Client: The target is an HTH arsR-type domain-containing protein from the Patescibacteria group.

Target sequence: MLMLKRCGVKIVDFMMTMGKFDRKDVESILDVSPATAKRLIQSLIKTRLIKQERMGSKDIFYMLNI

Starting minibinder: GSPSPKMKVLLALRTSKRFVDKVESLMTPEGKKADERAYEIAKRKVAKIRAKAKTPPSPVEEEEMIDRIFQEELAAAAAA

In silico complex, binder last:
């Protein structure tokens, strides 16, 4: 029997391995458009479920807000 | 003081559950369609700005313009 993962579980699995994710990770992991990825990230920031961090001058990434 | 190691794991699992539930709620077909429309509108508006500009925006500046207008379009659609 195939096991179906919920959309967000795929991102949590990625974060447990990598510690962070960016917008392109959301696009590829969830198979969504750039538009949807941007809305998801902004909504998750607004609800304080994730936080934005910078690494260097142009690297933006996100992580769970624990 | 600070949470025990077991409590830290429980808090991480609780936050992960809230995250997963929120992502699922945001990924409705209606939301995805609205995302696409708002993004296309934003791209068209920025293309008009770029076409009129004497100096074209850099790729970074153009992406920032698109993102800002996209969020405005989403907010306008939600208020309607």
């Amino acid at each position: 029997m195939l096991m179906l993962k919920r959309c967000g579980v795929k991102i949590v699995d990625f974060m447990m391995t990598m510690g962070k994710f960016d917008r392109k990770d959301v696009e590829s992991i969830l198979d969504v458009s750039p538009a949807t990825a941007k809305r998801l990230i902004q909504s998750l920031i607004k609800t304080r479920l994730i936080k934005q961090e910078r690494m260097g001058s142009k690297d933006i990434f996100y992580m769970l807000n624990i | 003081g600070s949470p025990s190691p077991k409590m830290k794991v429980l808090l991480a699992l609780r936050t992960s559950k809230r995250f997963v539930d929120k992502v699922e709620s945001l990924m409705t077909p209606e939301g995805k369609k609205a995302d696409e429309r708002a993004y296309e509108i934003a791209k068209r508006k920025v293309a008009k700005i770029r076409a009129k500009a004497k100096t074209p925006p850099s790729p970074v500046e153009e992406e920032e313009m698109i993102d800002r207008i996209f969020q405005e379009e989403l907010a306008a659609a939600a208020a309607a």

Consultant: All structures and effects on binding here are computed estimates, not measurements.

Client: True or false: leucine in place of the binder's Phe70 would favor binding.

Consultant: False; predicted binding is about the same, so the starting design stays. On helix 4, phenylalanine rests against the target's Ala35, Lys38 and Arg39. Leucine keeps the first two, suggesting that the aromatic ring is dispensable.

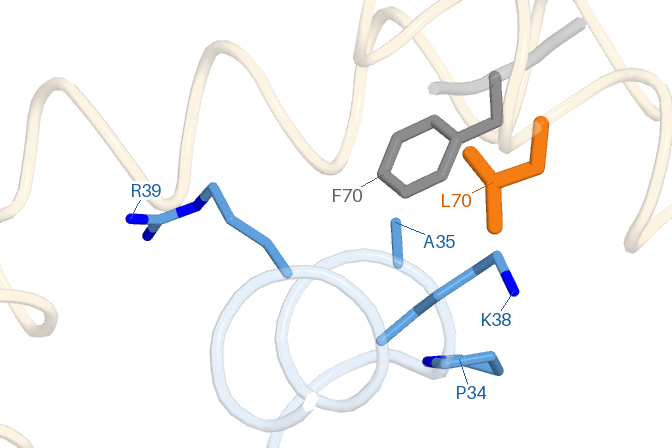
Leucine (orange) in place of Phe70 (gray), with the target's Ala35, Lys38 and Arg39 (blue). Dashes in these pictures mark polar contacts in a single prediction; the text counts only contacts that most of the models share.

Client: Should I expect proline in place of the binder's Glu24 to boost binding?

Consultant: No, expect a large decline. The salt bridge to the target's Arg6 disappears and the binder shifts. Proline has neither a charge nor a backbone amide hydrogen, so it may also disturb helix 2.

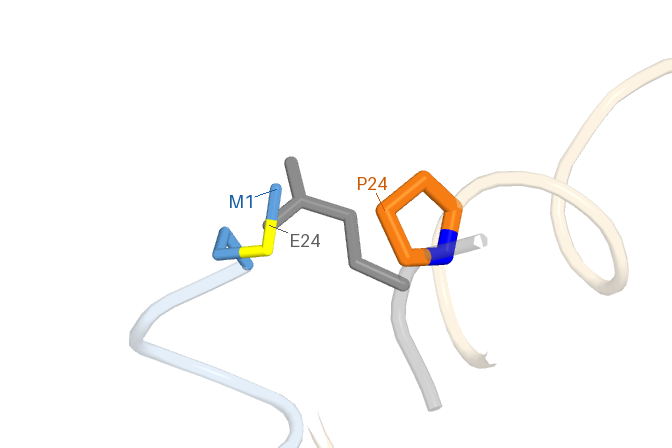
Proline in place of Glu24, with the old binder overlaid on the new pose and the target's Met1 drawn.

Client: I only have budget for variants that improve binding. Does a binder with glutamine in place of Glu24, phenylalanine in place of Leu26 and lysine in place of Phe70 qualify?

Consultant: It doesn't; predicted binding falls sharply, and no reliable arrangement emerges. Glutamine removes a charge facing the target's Arg6, phenylalanine may crowd its Leu40, and lysine may repel its Lys38 and Arg39. These effects can't be separated.

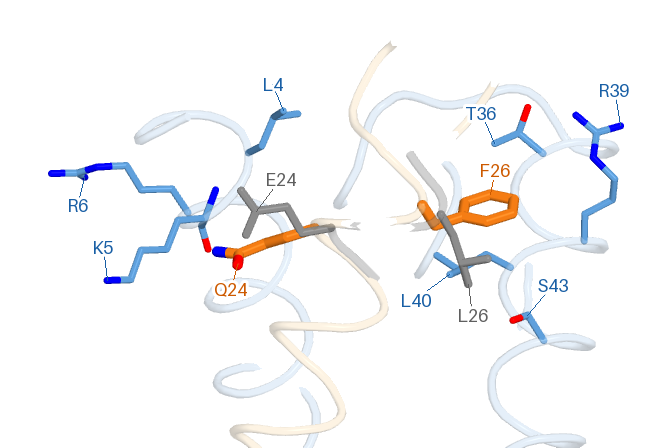
Phenylalanine in place of Leu26 and glutamine in place of Glu24, with the target's Arg6, Arg39 and Leu40.

Client: True or false: the binder would benefit from aspartate in place of Glu24, methionine in place of Glu63 and glutamate in place of Asp67.

Consultant: False; modelled binding weakens. Aspartate still pairs with the target's Arg6, but position 67 trades the target's Lys38 for Arg48, and methionine finds no lasting partner. The binder shifts, and its Leu26 loses a backbone hydrogen bond to the target's Arg39.

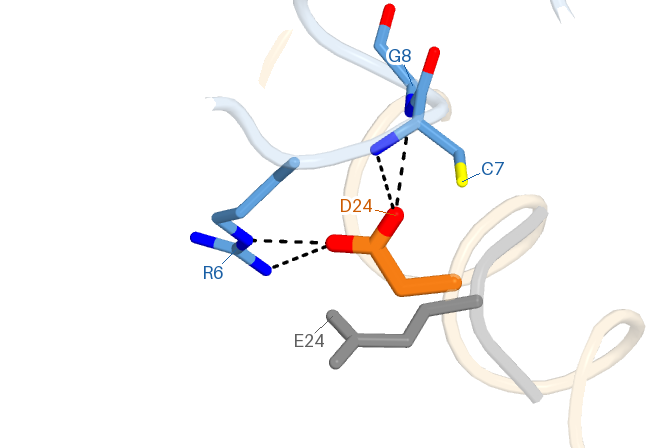
Aspartate in place of Glu24, with the target's Arg6, Cys7 and Gly8.

Client: Should I expect a boost from alanine in place of the binder's Ser16, isoleucine in place of Val20 and asparagine in place of Asp35?

Consultant: No, expect a steep drop. Asp35 hydrogen-bonds to the target's Thr36 and forms a salt bridge with its Arg39; neutral asparagine does neither. That is a plausible cause, though alanine also loosens contact with the target's Val12, which isoleucine now reaches.

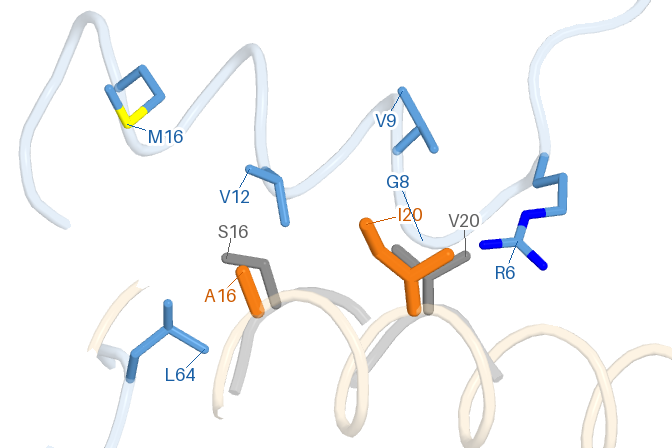
Isoleucine in place of Val20 and alanine in place of Ser16, with the target's Gly8, Val9 and Val12.

Client: Does a binder with leucine in place of Gly31, isoleucine in place of Phe70 and methionine in place of Gln71 qualify for my budget?

Consultant: It doesn't; computed binding is far weaker. The original residues lie along the target's Ala35 to Gln42 stretch. Leucine might crowd the spot where glycine grazes the target's Arg39, but the complex is too uncertain to tell.

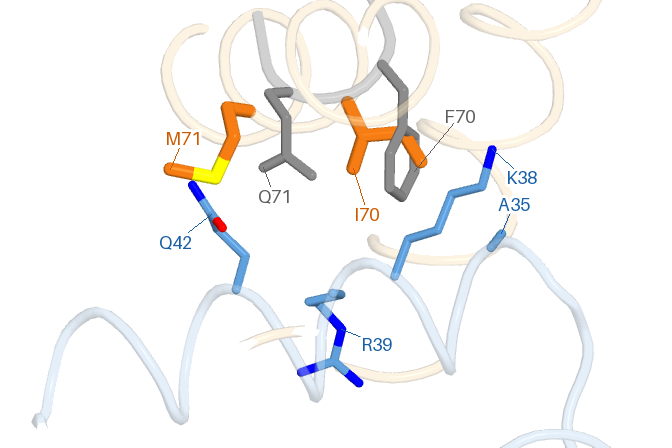
Isoleucine in place of Phe70 and methionine in place of Gln71, overlaid on the earlier pose beside the target's Lys38, Arg39 and Gln42.

Client: True or false: valine in place of the binder's Phe19, leucine in place of Lys32 and isoleucine in place of Asp35 would favor binding.

Consultant: False; they are predicted to disfavor it strongly, leaving no dependable placement. Valine shrinks a side chain covering the target's Ile11, Val12 and Leu44, while isoleucine cannot replace the salt bridge to its Arg39. Lys32 has little contact to lose.

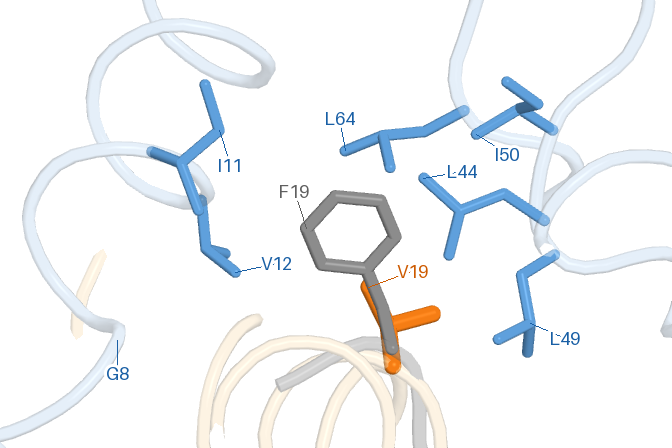
Valine in place of Phe19, with the target's Ile11, Val12 and Leu44.

Client: Should I expect a boost from glycine in place of the binder's Ser16, leucine in place of Asp21 and threonine in place of Val23?

Consultant: No, expect a large decline. The target's Arg6 loses its salt bridges to both binder positions 21 and 24. Threonine also gives up valine's contact with the target's Leu44, and glycine only skims its Val12. Both charge pairing and packing appear to suffer.

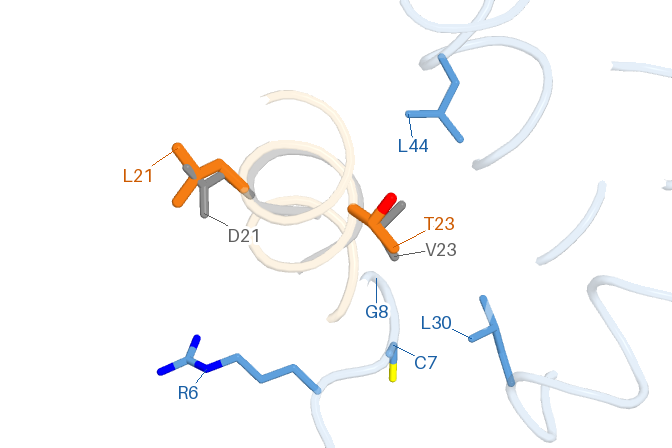
Threonine in place of Val23 and leucine in place of Asp21, with the target's Arg6, Cys7, Gly8 and Leu44.

Client: Is a binder with lysine in place of Ala12, histidine in place of Ser16 and lysine in place of Phe70 worth funding?

Consultant: It isn't; predicted binding drops steeply, with no trustworthy structure to explain why. Larger residues may fit poorly beside the target's Ile66 and Val12, and lysine at 70 again brings positive charge toward its Lys38 and Arg39.

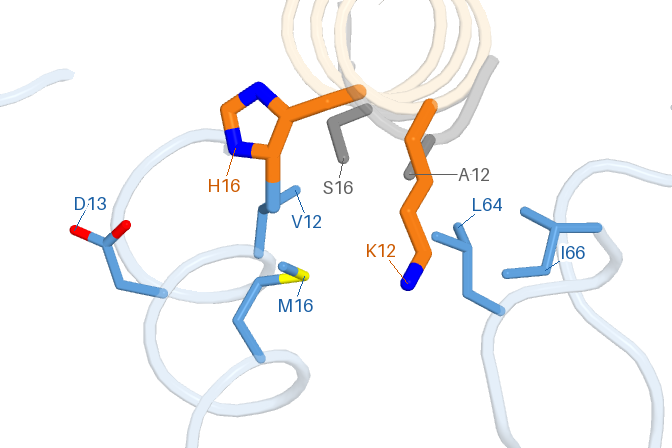
Histidine in place of Ser16 and lysine in place of Ala12, with the target's Val12, Leu64 and Ile66.

Client: True or false: lysine in place of the binder's Leu26 would favor binding.

Consultant: False; modelled binding is much worse, and the binder's position becomes uncertain. Leucine nestles against the target's Leu40 and Ser43, with a backbone hydrogen bond to its Arg39. Lysine probably puts a charge where nonpolar packing is needed, right beside that arginine.

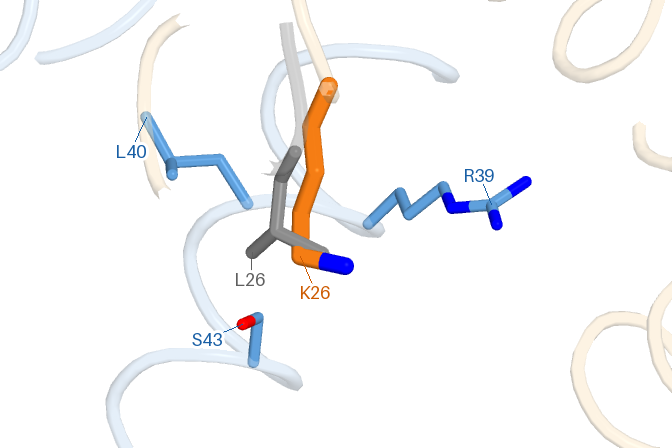
Lysine in place of Leu26, with the target's Arg39, Leu40 and Ser43.

Client: Should I expect isoleucine in place of the binder's Phe19 to boost binding?

Consultant: Yes, a boost is predicted, making this the best design so far. Isoleucine keeps the target's Val12 and Leu44 and adds Leu49, while giving up Gly8, Ile11, Ile50 and Leu64. Its branched shape may suit this hydrophobic patch, though the contacts alone don't explain the gain.

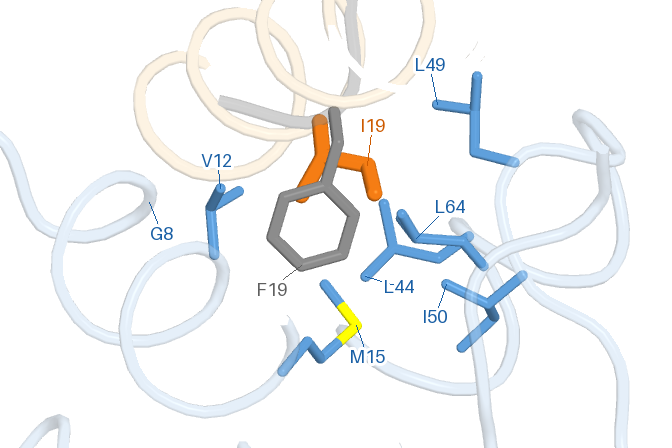
Isoleucine in place of Phe19, with the target's Val12, Leu44 and Leu49.

Client: Building on that binder, do valine in place of Ile19, aspartate in place of Glu36 and isoleucine in place of Asp67 qualify for my budget?

Consultant: They don't; computed binding goes down. Valine no longer reaches the target's Leu44, the shorter acid misses the hydrogen bond to its Ser33, and isoleucine forfeits the salt bridge to its Lys38. Reach and charge may both matter.

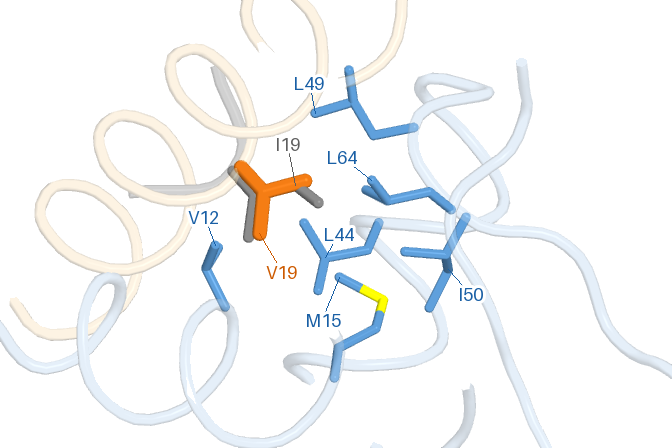
Valine in place of Ile19, with the target's Val12, Leu44 and Leu49.

Client: True or false: relative to the best design so far, leucine in place of Lys22, alanine in place of Val60 and methionine in place of Phe70 would favor binding.

Consultant: True, by prediction, so all three carry forward. Leucine lies against the target's Ser43, Leu44 and Thr47, removing a charge from beside the hydrophobic patch. Position 60, previously unengaged, meets the target's Arg54, Lys58 and Ile60 and hydrogen-bonds backbone to backbone with its Ser57, perhaps because alanine allows a closer approach. Methionine retains the target's Ala35 and Lys38. No single substitution can take the credit.

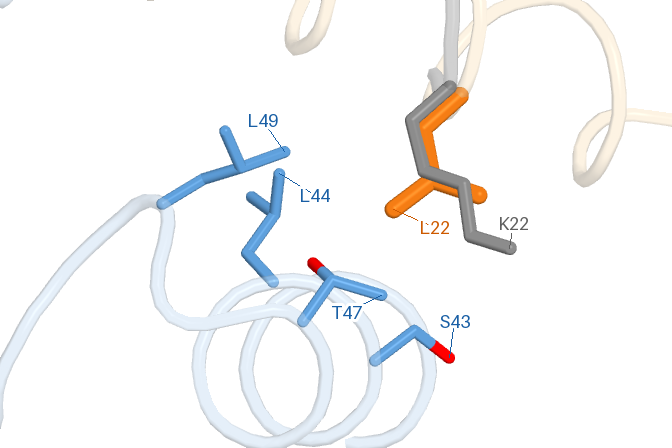
Leucine in place of Lys22, with the target's Ser43, Leu44 and Thr47.

Client: Should I expect asparagine in place of that binder's Val20 to boost binding?

Consultant: No, expect a decline. Valine covers the target's Gly8, Val9 and Val12, whereas asparagine touches only its Lys5. Here the polar side chain seems to surrender packing without earning hydrogen bonds.

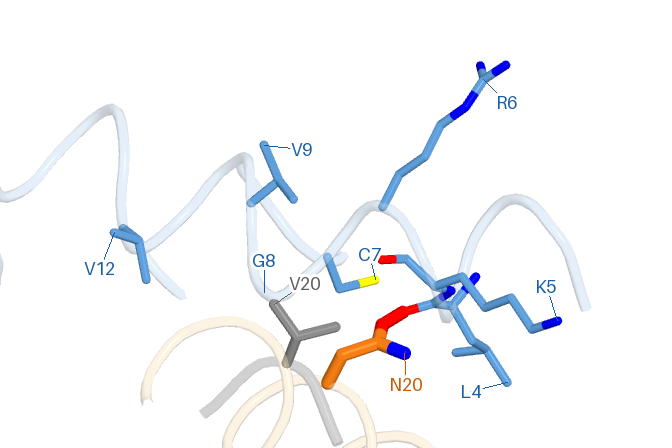
Asparagine in place of Val20, with the target's Lys5, Gly8, Val9 and Val12.

Client: Does a binder with phenylalanine in place of Ile19, asparagine in place of Val20 and glutamine in place of Lys32 merit my budget?

Consultant: It does; predicted binding goes up, and this becomes the best design so far. Asparagine now hydrogen-bonds to the backbone of the target's Gly8 and Val9. Phenylalanine contacts the target's Gly8, Val12 and Leu49, and glutamine settles against its Thr36, which lysine only brushes. Since Phe19 and Asn20 each fare worse in earlier comparisons, their value apparently depends on the surrounding residues.

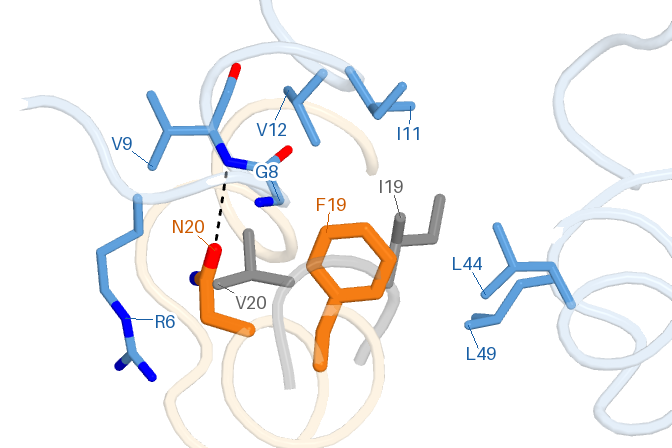
Phenylalanine in place of Ile19 and asparagine in place of Val20, with the target's Gly8, Val9, Val12 and Leu49.

Client: True or false: that binder would benefit from glycine in place of Lys6, asparagine in place of Ser25 and alanine in place of Glu63.

Consultant: False; modelled binding is far weaker. In this design Glu63 forms salt bridges with the target's Arg23 and Lys38, and alanine loses both. That seems the likeliest cause, although glycine also loosens contact with the target's Ile66. Position 25 has no steady partner either way.

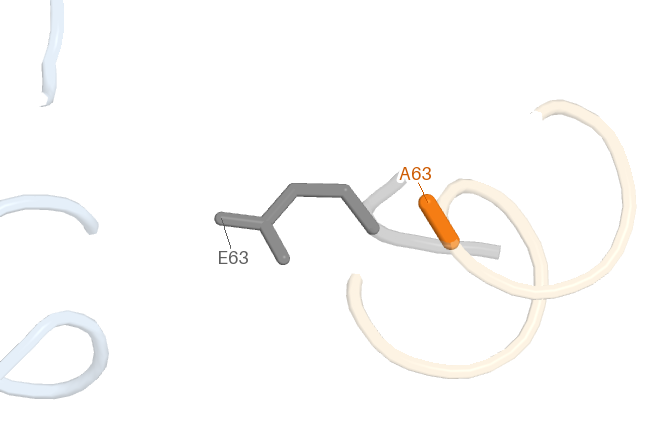
Alanine in place of Glu63, with the old binder overlaid on the new pose and no target residue near enough to draw.

Client: Which design comes out best overall?

Consultant: The one carrying Asn20, Leu22, Gln32, Ala60 and Met70, with Phe19 restored. It is predicted to bind far better than the start, with a confidently modelled interface.

Its sequence: GSPSPKMKVLLALRTSKRFNDLVESLMTPEGQKADERAYEIAKRKVAKIRAKAKTPPSPAEEEEMIDRIMQEELAAAAAA

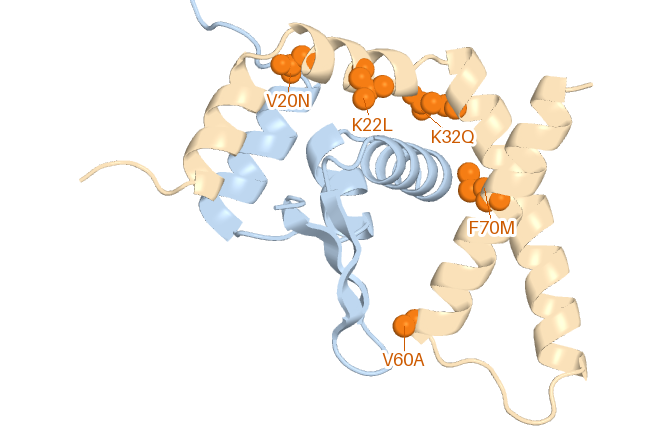
The final complex, with the target pale blue, the binder pale orange and side chains that differ from the start as orange spheres.

Client: What does this target want from a binder?

Consultant: The predictions favor acids facing its basic residues: binder Asp21 and Glu24 at target Arg6, binder Asp35 at target Arg39, and binder Glu63 and Asp67 around target Lys38, with Glu63 also reaching target Arg23.

They also favor hydrophobic packing from the binder's helix 2: leucine at 26, and phenylalanine or isoleucine at 19, depending on context. Binder position 70 accepts phenylalanine, leucine or methionine. A small residue at 60 accompanies backbone contact with the target's Ser57, and asparagine at 20 looks useful only where it can hydrogen-bond to the target's backbone.

In the binder, they argue most directly against proline at 24 and lysine at 26. Neutralizing the paired acids, valine at 19 and lysine at 70 also look unfavorable, though that evidence comes from combined substitutions.